Target: Activator of Hsp90 ATPase homologue 1/2-like C-terminal domain-containing protein, from Actinomycetes.

Target sequence: MDHLLSTALGASTRRSRDLLHPPERNERNGIMSETSETTETIGLRLQRQLAATPEEVFDAYTDAEKQKIWFSILDEEPGVVEIEVDLRVGGTQTAVWGPDRDTLFRETQTFLEIDRPNRLVTESTGSEPDGNSMTTHIVMTFEANDGGTLVTVEQTGFPTPEVRDFFETMAWVGGFDRLEVYLVRYAGA

Starting binder, the first parent sequence: MTEEEKEDLKKLDEFIDRFLENIDENFDLIKKPVFNHPGRFASNPERKKKVEKFKKKIEEIDKER

Predicted complex (target, then binder):
């Protein structure tokens, strides 16, 4: 924990950035520059209770064959879905997906810290078909709770509040819904 | 519907409204992998309707630009 945060030189090395002045409310008119590598890390924190053990949840999140199932579990026409996982510090998990082979998206998470089944720290990079990318830092914890698992996600480094809001309101919710369906069918059903 | 689910739907509505109000500035965001991630389709029927309506509106705007 301490070692990883201090040596990874993540967002903390940019602490010379001014944290004394949170973004002004007037600056949020959508004019805020993406080039503002702001000293204020744009992030989210959310939680989800899942009806499976921490081991089952962690493994569903990090195992390629399980990801292949839950990634598409609510889709009538999933298109292309390819998942690879090398679960070790310095390894990656990669998802490639799209409606067809001409339109593919990629997300790669590099494993920075692995403490199965309790904690997973990754650096996530998503790429669009046109080459644009976004890199964020994700801390996930998996705590036994109420006969299942309380998953906590902290994600930072979003380029704008709008991207953060999309992850918070849509992407994570949808991902957790699929994981929940998977776990009910395969872990505790 | 729980109070938490109601609050989540309210947040989604607010996000969608702000996104569309500033569509010209936000249009590059539809190219992000997160907008095309299968996880954006939730199992909650009310949420699913809102996300599908939003996606359809974005596709219409994309087609016209």
């Amino acid at each position: 924990m301490d070692h990883l945060l201090s040596t990874a030189l993540g967002a903390s090395t940019r602490r010379s950035r001014d944290l004394l002045h949170p973004p002004e409310r007037n600056e949020r008119n959508g004019i805020m520059s993406e080039t503002s590598e702001t000293t204020e890390t744009i992030g989210l924190r959310l939680q989800r209770q899942l009806a499976a053990t921490p081991e089952e949840v962690f493994d569903a999140y990090t195992d390629a064959e399980k990801q292949k199932i839950w990634f598409s579990i609510l889709d009538e026409e999933p298109g292309v879905v390819e998942i690879e996982v090398d679960l070790r510090v310095g390894g990656t998990q990669t998802a490639v997906w799209g409606p067809d082979r001409d339109t593919l998206f990629r997300e790669t998470q590099t494993f920075l810290e692995i403490d199965r089944p309790n904690r997973l720290v990754t650096e996530s990079t998503g790429s669009e078909p046109d080459g644009n990318s976004m890199t964020t830092h994700i801390v996930m914890t998996f705590e036994a709770n109420d006969g299942g698992t309380l998953v906590t996600v902290e994600q930072t480094g979003f380029p704008t509040p709008e991207v953060r809001d999309f992850f918070e309101t849509m992407a994570w919710v949808g991902g957790f819904d699929r994981l929940e369906v998977y776990l009910v069918r395969y872990a505790g059903a | 519907m729980t109070e938490e689910e109601k609050e989540d739907l309210k947040k989604l509505d607010e996000f969608i409204d702000r996104f569309l109000e500033n569509i010209d500035e936000n249009f590059d965001l539809i190219k992000k992998p997160v907008f095309n991630h299968p996880g954006r389709f939730a199992s909650n029927p009310e949420r699913k309707k809102k996300v599908e309506k939003f996606k359809k509106k974005i596709e219409e705007i994309d087609k016209e630009r």

Every structure and every binding outcome in these notes was computed, and none was measured.

The first variant carried two mutations, F15Q in the binder's first helix and P33V in its second. It would seem that F15Q with P33V leaves predicted affinity for the target lower. The starting binder stayed as the parent sequence. Neither the parent nor the variant settled into a dependable modelled arrangement on the target, so no contact could be compared at either position. F15Q replaced a large aromatic side chain with a polar one, which may have cost the binder greasy surface, but the pairing with P33V kept the two effects from being separated.

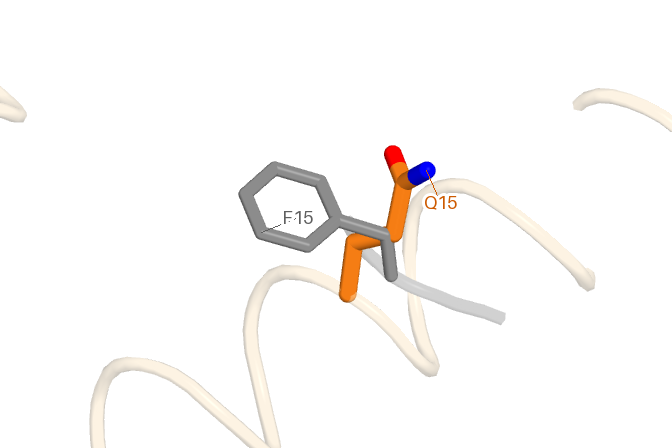
Close-up of F15Q, with the old binder laid onto the new pose: the old side chain is gray, the new one orange and target residues would be blue, though none lies close enough to be drawn. Each close-up shows one of several predicted models, with close polar atoms joined by dashes; a bond that most other predictions lack is treated as absent in the text.

The second variant carried H37Y alone, in the loop that follows the binder's second helix. Should H37Y be adopted, the target is predicted to be held more weakly. The parent sequence was kept. Histidine and tyrosine are both ring-bearing, but tyrosine is larger and carries a hydroxyl. With no reliable placement of the binder before or after the change, the contacts offered no explanation.

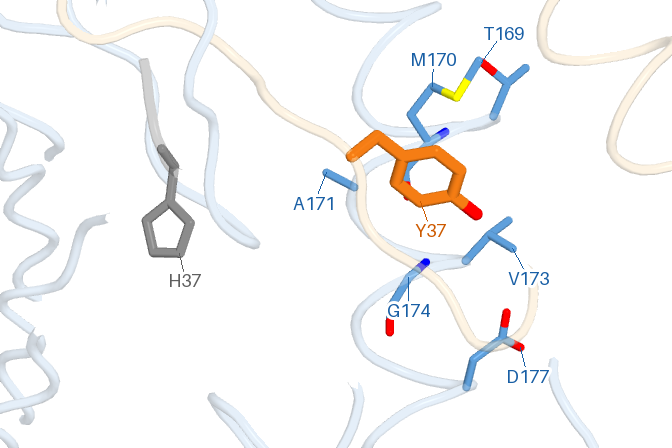
Close-up of H37Y, with the old binder laid onto the new pose and the target's Thr169, Met170, Ala171, Val173, Gly174 and Asp177 drawn.

The third variant shortened two leucines at once: L12V in the binder's first helix and L29V in its second. All told, the L12V and L29V variant is predicted to bind the target more weakly. The parent sequence did not change. Both mutations kept a hydrophobic side chain but made it smaller, so lost reach is a possible reason. The models fixed no contacts for either residue, and the share of each mutation stayed unknown.

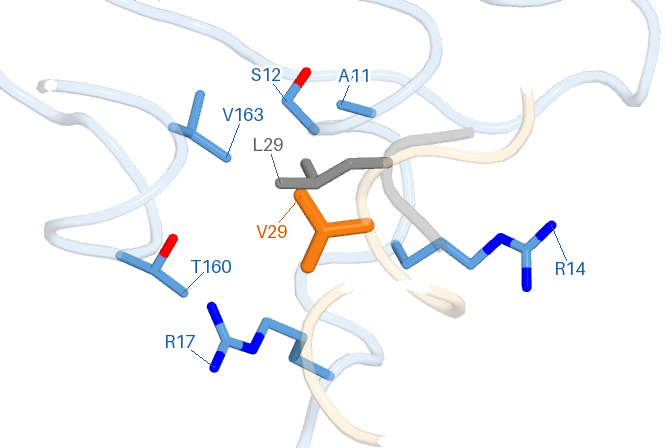
Close-up of L29V, with the old binder laid onto the new pose and the target's Ala11, Ser12, Arg14, Arg17, Thr160 and Val163 drawn.

The fourth variant brought H37Y back, this time together with N44K, a second loop mutation nearer the binder's third helix.

log: mut=H37Y+N44K vs ref=parent sequence -> better (predicted).

This variant became the new parent sequence. The binder's Tyr37 now lay against the target's Trp97, Gly98 and Pro99, a surface that suits an aromatic side chain. Lys44 sat near the target's Arg48, where two positive charges should repel, so that contact does not account for the gain. H37Y alone had been predicted worse, which suggests that N44K mattered, by itself or in combination.

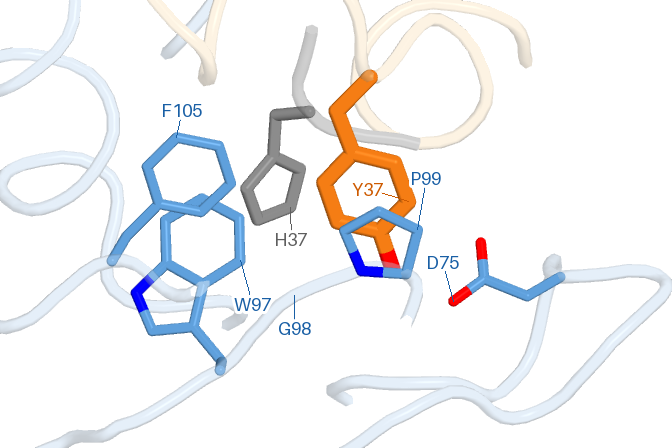
Close-up of H37Y, with the old binder laid onto the new pose and the target's Asp75, Trp97, Gly98, Pro99 and Phe105 drawn.

The fifth variant carried Y37F and G39I, both in that same binder loop. It would seem that Y37F with G39I leaves predicted affinity lower. The parent sequence stood. Tyr37 had touched the target's Trp97, Gly98 and Pro99, while Phe37 kept only Trp97. Residue 39 stayed at the margin of the target's Arg178 as glycine and as isoleucine. The binder also shifted: Leu12 reached Met170 and Val34 reached Phe166, but Arg40 lost a hydrogen bond to the backbone of Phe71, and Phe41 lost Met170. The narrower contact at position 37 may have contributed, though the two mutations cannot be told apart.

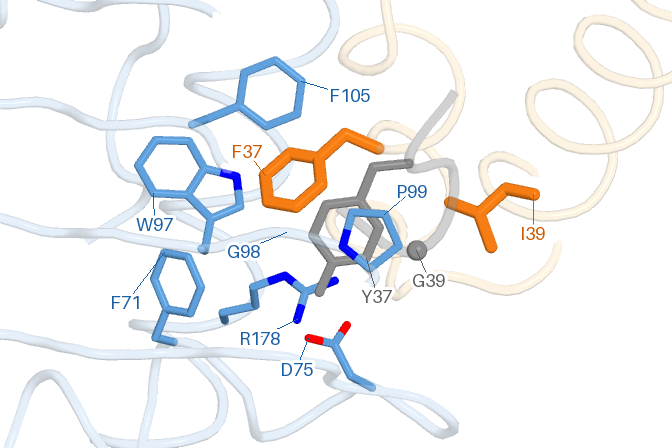
Close-up of Y37F and G39I, with the target's Phe71, Asp75, Trp97, Gly98, Pro99, Phe105 and Arg178 drawn.

The sixth variant carried L29E and P33L, one turn apart on the binder's second helix. Should L29E and P33L be adopted, the target is predicted to be held more tightly. This variant became the parent sequence. Leu29 had rested on the target's Ala11, whereas Glu29 came only loosely near Val163. Pro33 had met Phe105 and Pro129, and Leu33 instead met Phe166. As the binder resettled, its Leu12 gained Met170, and Val34 gained both Phe166 and Met170. Greater hydrophobic contact with the target's helix is a likely reason, but the credit belongs to the pair.

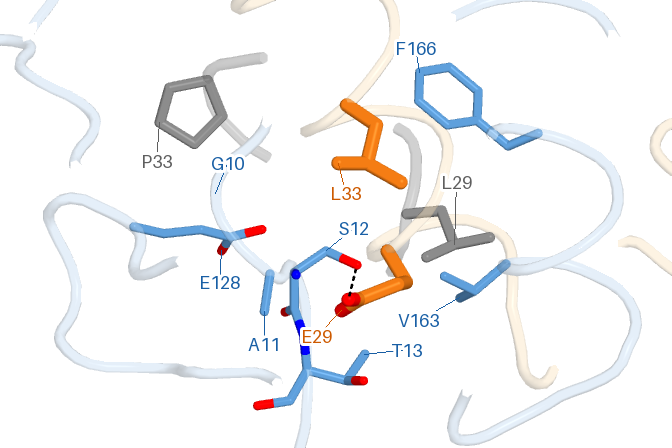
Close-up of L29E and P33L, with the target's Gly10, Ala11, Ser12, Thr13, Glu128, Val163 and Phe166 drawn.

The seventh variant carried I23P, in the loop joining the binder's first two helices. All told, the I23P variant is predicted to bind the target more strongly. It was carried forward as the parent sequence. Neither Ile23 nor Pro23 held a lasting contact with the target. The one recorded gain was nearby, where the binder's Asn26 came to rest on Thr160. Proline is stiffer than isoleucine and may have steadied the loop, but the contacts do not show this.

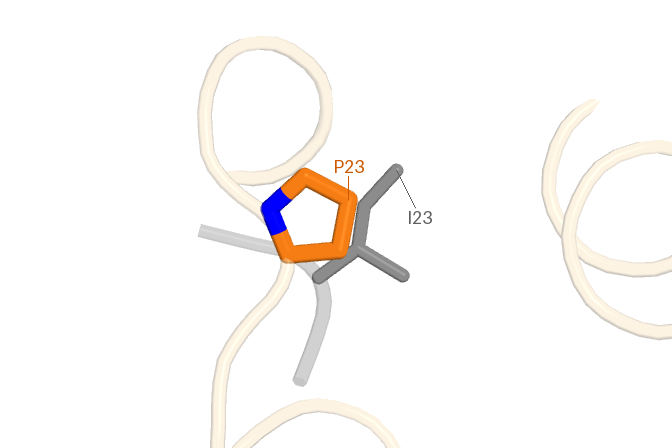
Close-up of I23P, with no target residue close enough to be drawn.

The eighth variant carried R47V, at the binder's third helix.

log: mut=R47V vs ref=parent sequence -> worse (predicted).

The parent sequence was retained. Arg47 had used its side chain to hydrogen-bond to the backbone of the target's Thr169 while lying along Val173. Val47 kept neither contact, and the binder's Lys44 also lost its contact with Asp177. Valine is too short and too nonpolar to replace what arginine did there, which probably explains the drop.

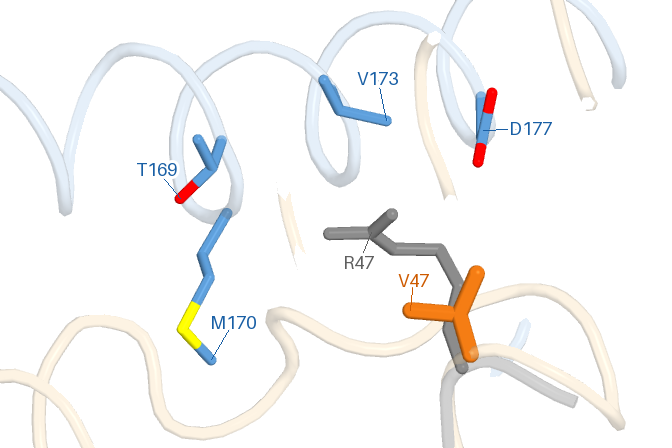
Close-up of R47V, with the target's Thr169, Met170, Val173 and Asp177 drawn.

The ninth variant carried Y37R, at the loop position already seen as histidine, tyrosine and phenylalanine. It would seem that Y37R leaves predicted affinity about where it was. The parent sequence therefore stayed in place. Tyr37 had lain on the target's Trp97. Arg37 kept that contact and added hydrogen bonds to Ser6 and to the backbone of Asp2. The new polar contacts may have offset the loss of the aromatic ring, leaving no clear net change.

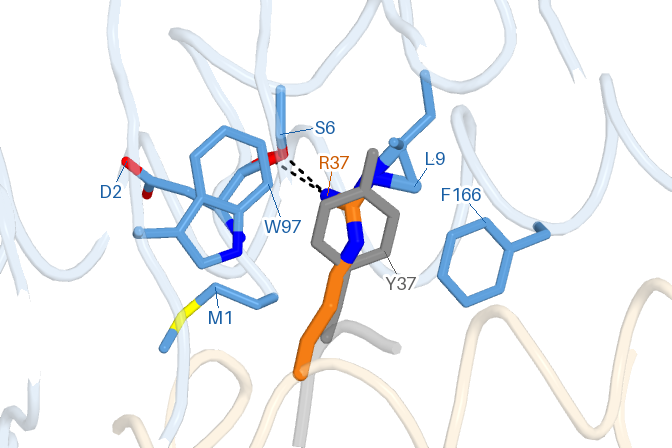
Close-up of Y37R, with the target's Met1, Asp2, Ser6, Leu9, Trp97 and Phe166 drawn.

The tenth variant carried P23I, which restored the earlier isoleucine, together with N36M near the end of the binder's second helix. Should P23I and N36M be adopted, the target is predicted to be held more weakly. The parent sequence was unchanged. Residue 23 again had no lasting contact in either form. Met36 stayed against the target's Phe105, as Asn36 had, and its backbone gained a hydrogen bond to Trp97. The binder's Asp24 also moved away from the like-charged Glu162. These changes look favorable if anything, so the contacts left the decline unexplained.

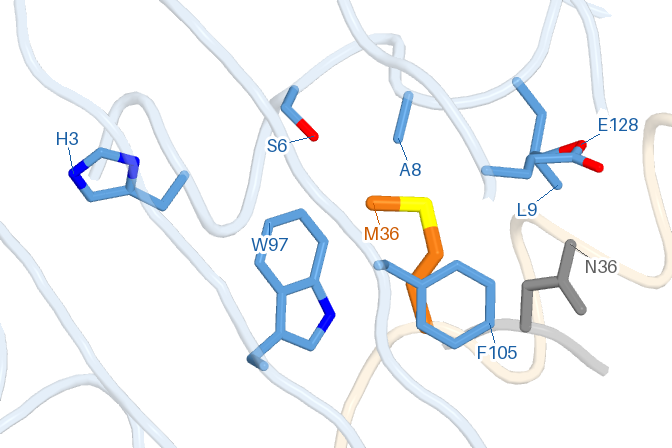
Close-up of N36M, with the target's His3, Ser6, Ala8, Leu9, Trp97, Phe105 and Glu128 drawn.

The eleventh variant put lysine at two places, V34K in the binder's second helix and R40K in the loop after it. All told, the V34K and R40K variant is predicted to bind the target far more weakly. The parent sequence was kept. Val34 had rested on the target's Phe166. Arg40 had lain on Phe71, formed a salt bridge with Asp75 and made a backbone hydrogen bond to Arg178, despite the like charge there. The variant had no dependable modelled placement, so the fate of these contacts is unknown. A charged lysine facing Phe166 is a plausible cause, but R40K may have contributed too.

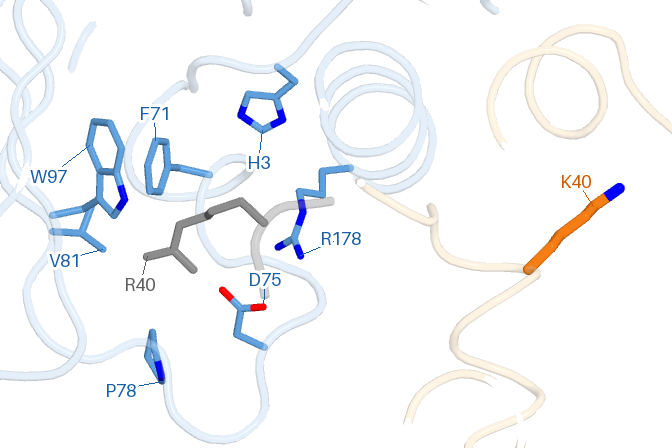
Close-up of R40K, with the variant laid onto the earlier design's pose and the target's His3, Phe71, Asp75, Pro78, Val81, Trp97 and Arg178 drawn.

The twelfth variant put tyrosine at two places, N26Y near the start of the binder's second helix and R40Y in the loop.

log: mut=N26Y+R40Y vs ref=parent sequence -> far worse (predicted).

The parent sequence remained. Asn26 had hydrogen-bonded to the target's Thr160 and Glu162, and Tyr26 instead lay against Pro159, Thr160 and Val163. Tyr40 touched Gly174, Gly175 and Arg178 but lost the salt bridge with Asp75. The binder shifted, and Asp8 and Ile30 lost their contacts with Val173 and Val163. Losing polar and charged partners at both sites may have outweighed the added ring contacts.

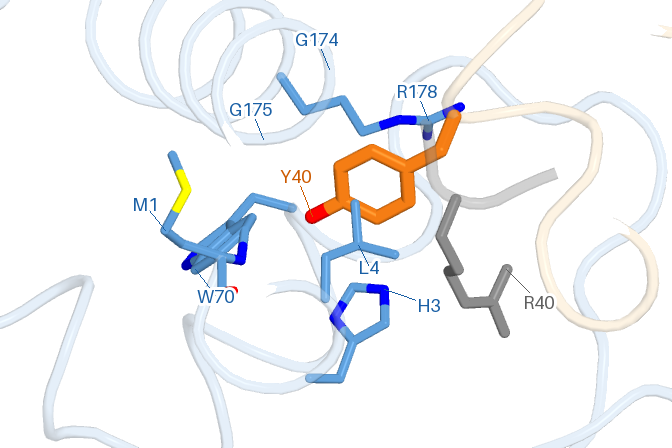
Close-up of R40Y, with the target's Met1, His3, Leu4, Trp70, Gly174, Gly175 and Arg178 drawn.

The thirteenth variant carried I30V and L33F, both on the binder's second helix. It would seem that I30V with L33F leaves predicted affinity far lower. The parent sequence held its place. Ile30 had covered the target's Glu162 and Val163, and the smaller Val30 kept only Glu162. Phe33 retained Leu33's contacts with Val163 and Phe166 and added Phe167. More contact at position 33 did not rescue the variant. The lost reach at position 30 may be part of the reason, though it hardly accounts for so large a fall.

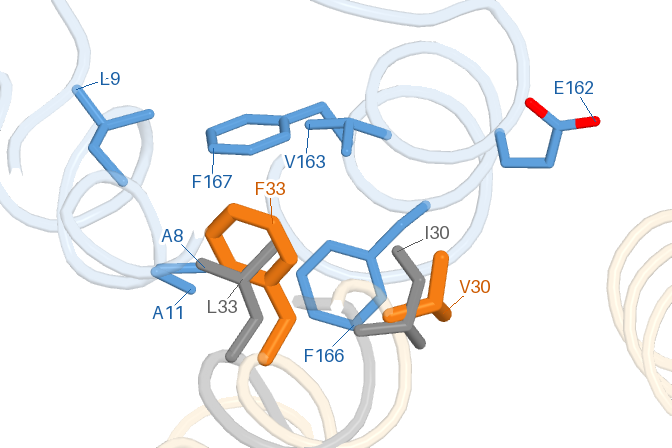
Close-up of L33F and I30V, with the target's Ala8, Leu9, Ala11, Glu162, Val163, Phe166 and Phe167 drawn.

The fourteenth variant carried F41H, in the loop leading to the binder's third helix. Should F41H be adopted, the target is predicted to be held more tightly. This variant became the parent sequence. His41 stayed on the target's Phe166 and Met170, just as Phe41 had. Elsewhere, the binder's Lys44 gained a salt bridge with Glu180, while Asn26 lost its packing against Thr160. The new pairing of opposite charges may explain the gain, since the contacts of residue 41 itself did not change.

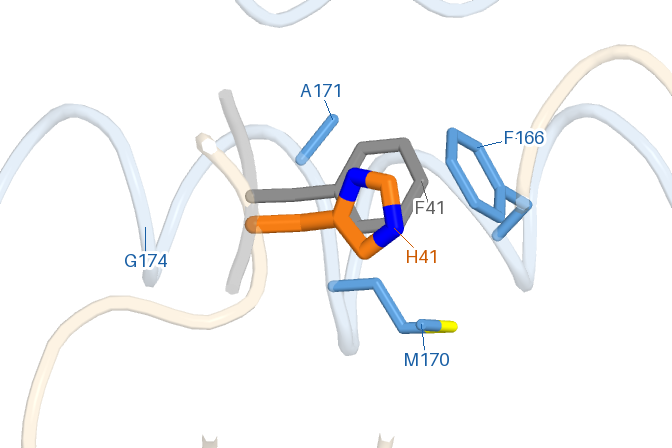
Close-up of F41H, with the target's Phe166, Met170, Ala171 and Gly174 drawn.

The fifteenth variant put tyrosine at two more places, L12Y in the binder's first helix and F54Y in its third. All told, the L12Y and F54Y variant is predicted to bind the target far more weakly. The parent sequence was not replaced. Leu12 and Phe54 had both rested on the target's Met170. The variant gave no trustworthy modelled placement, so no new contacts could be read. Each mutation brought a polar hydroxyl to a greasy site, which may have hurt, but their separate effects are unknown.

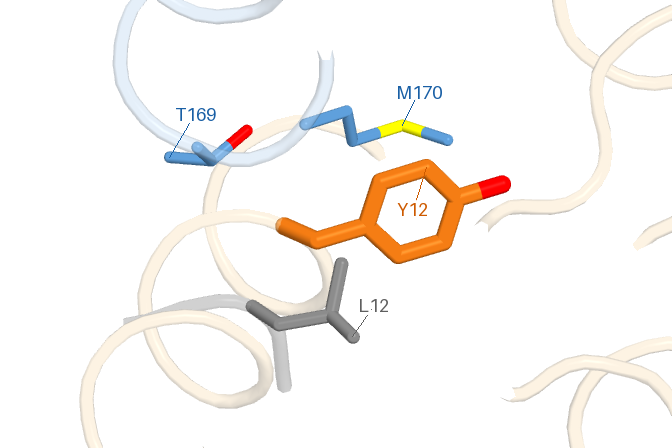
Close-up of L12Y, with the target's Thr169 and Met170 drawn.

The sixteenth variant carried E4Q, near the start of the binder's first helix.

log: mut=E4Q vs ref=parent sequence -> about equivalent (predicted).

The parent sequence was left as it was. Glu4 had only grazed the target's Gln47 and Arg48, and Gln4 only grazed Arg48. With so little contact at stake, losing the negative charge probably mattered little.

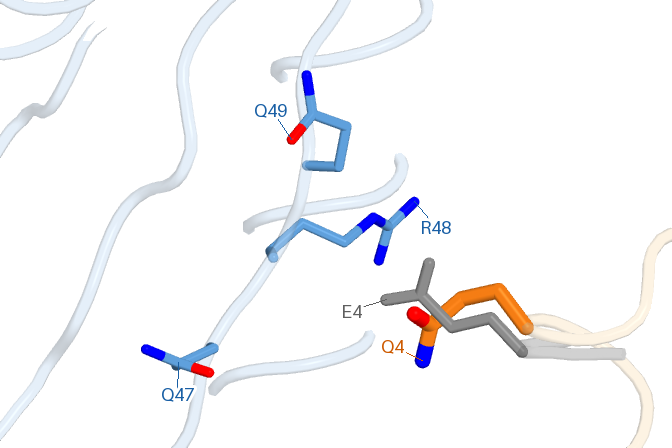
Close-up of E4Q, with the target's Gln47, Arg48 and Gln49 drawn.

The best sequence overall was the F41H variant, which also carried H37Y, N44K, L29E, P33L and I23P. It was predicted to bind far better than the starting binder.

Best binder sequence: MTEEEKEDLKKLDEFIDRFLENPDENFDEIKKLVFNYPGRHASKPERKKKVEKFKKKIEEIDKER

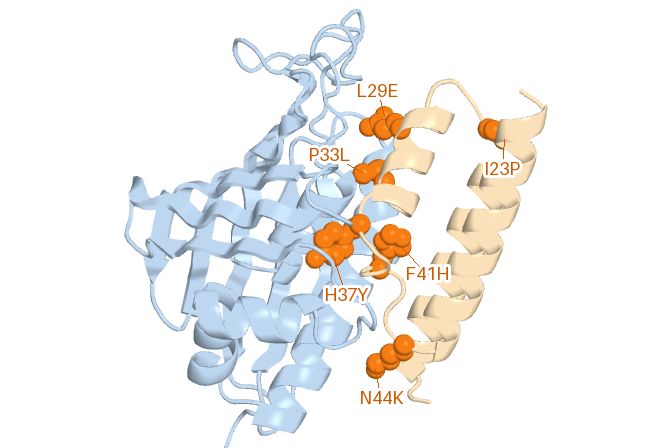
The whole complex, with the target pale blue, the binder pale orange and the side chains that differ from the start shown as orange spheres.

The predictions favored a binder that covers the target's Val163, Phe166 and Met170 with well-fitted hydrophobic side chains. In the best model, Leu12, Phe15, Ile30, Leu33, Val34, Val51 and Phe54 did this work. Paired mutations that shrank, enlarged or added polarity among these residues were predicted worse, so their present sizes are a sensible default, although no single position was isolated. His41 also belongs here: it was favored over phenylalanine when tested alone.

Around that patch, the target favored specific polar partners. Arg47 is the best supported, because replacing it alone with valine was predicted to weaken binding. Arg40 lay on Phe71 and Arg178, and both of its replacements failed in company with another mutation, so keeping arginine is prudent rather than proven. Lys44 could pair with Glu180 and Arg18 with Asp165, while Asn26 could hydrogen-bond to Glu162. Position 37 needs a side chain that can lie on Trp97; tyrosine and arginine were predicted to serve about equally well.

Proline at position 23 was favored over isoleucine without touching the target, a reminder that some gains do not show in the contacts. Position 4 tolerated the loss of its charge. The things to avoid are lysine or tyrosine in the greasy core, short nonpolar side chains where arginine reaches the target, and the assumption that more contact means tighter predicted binding.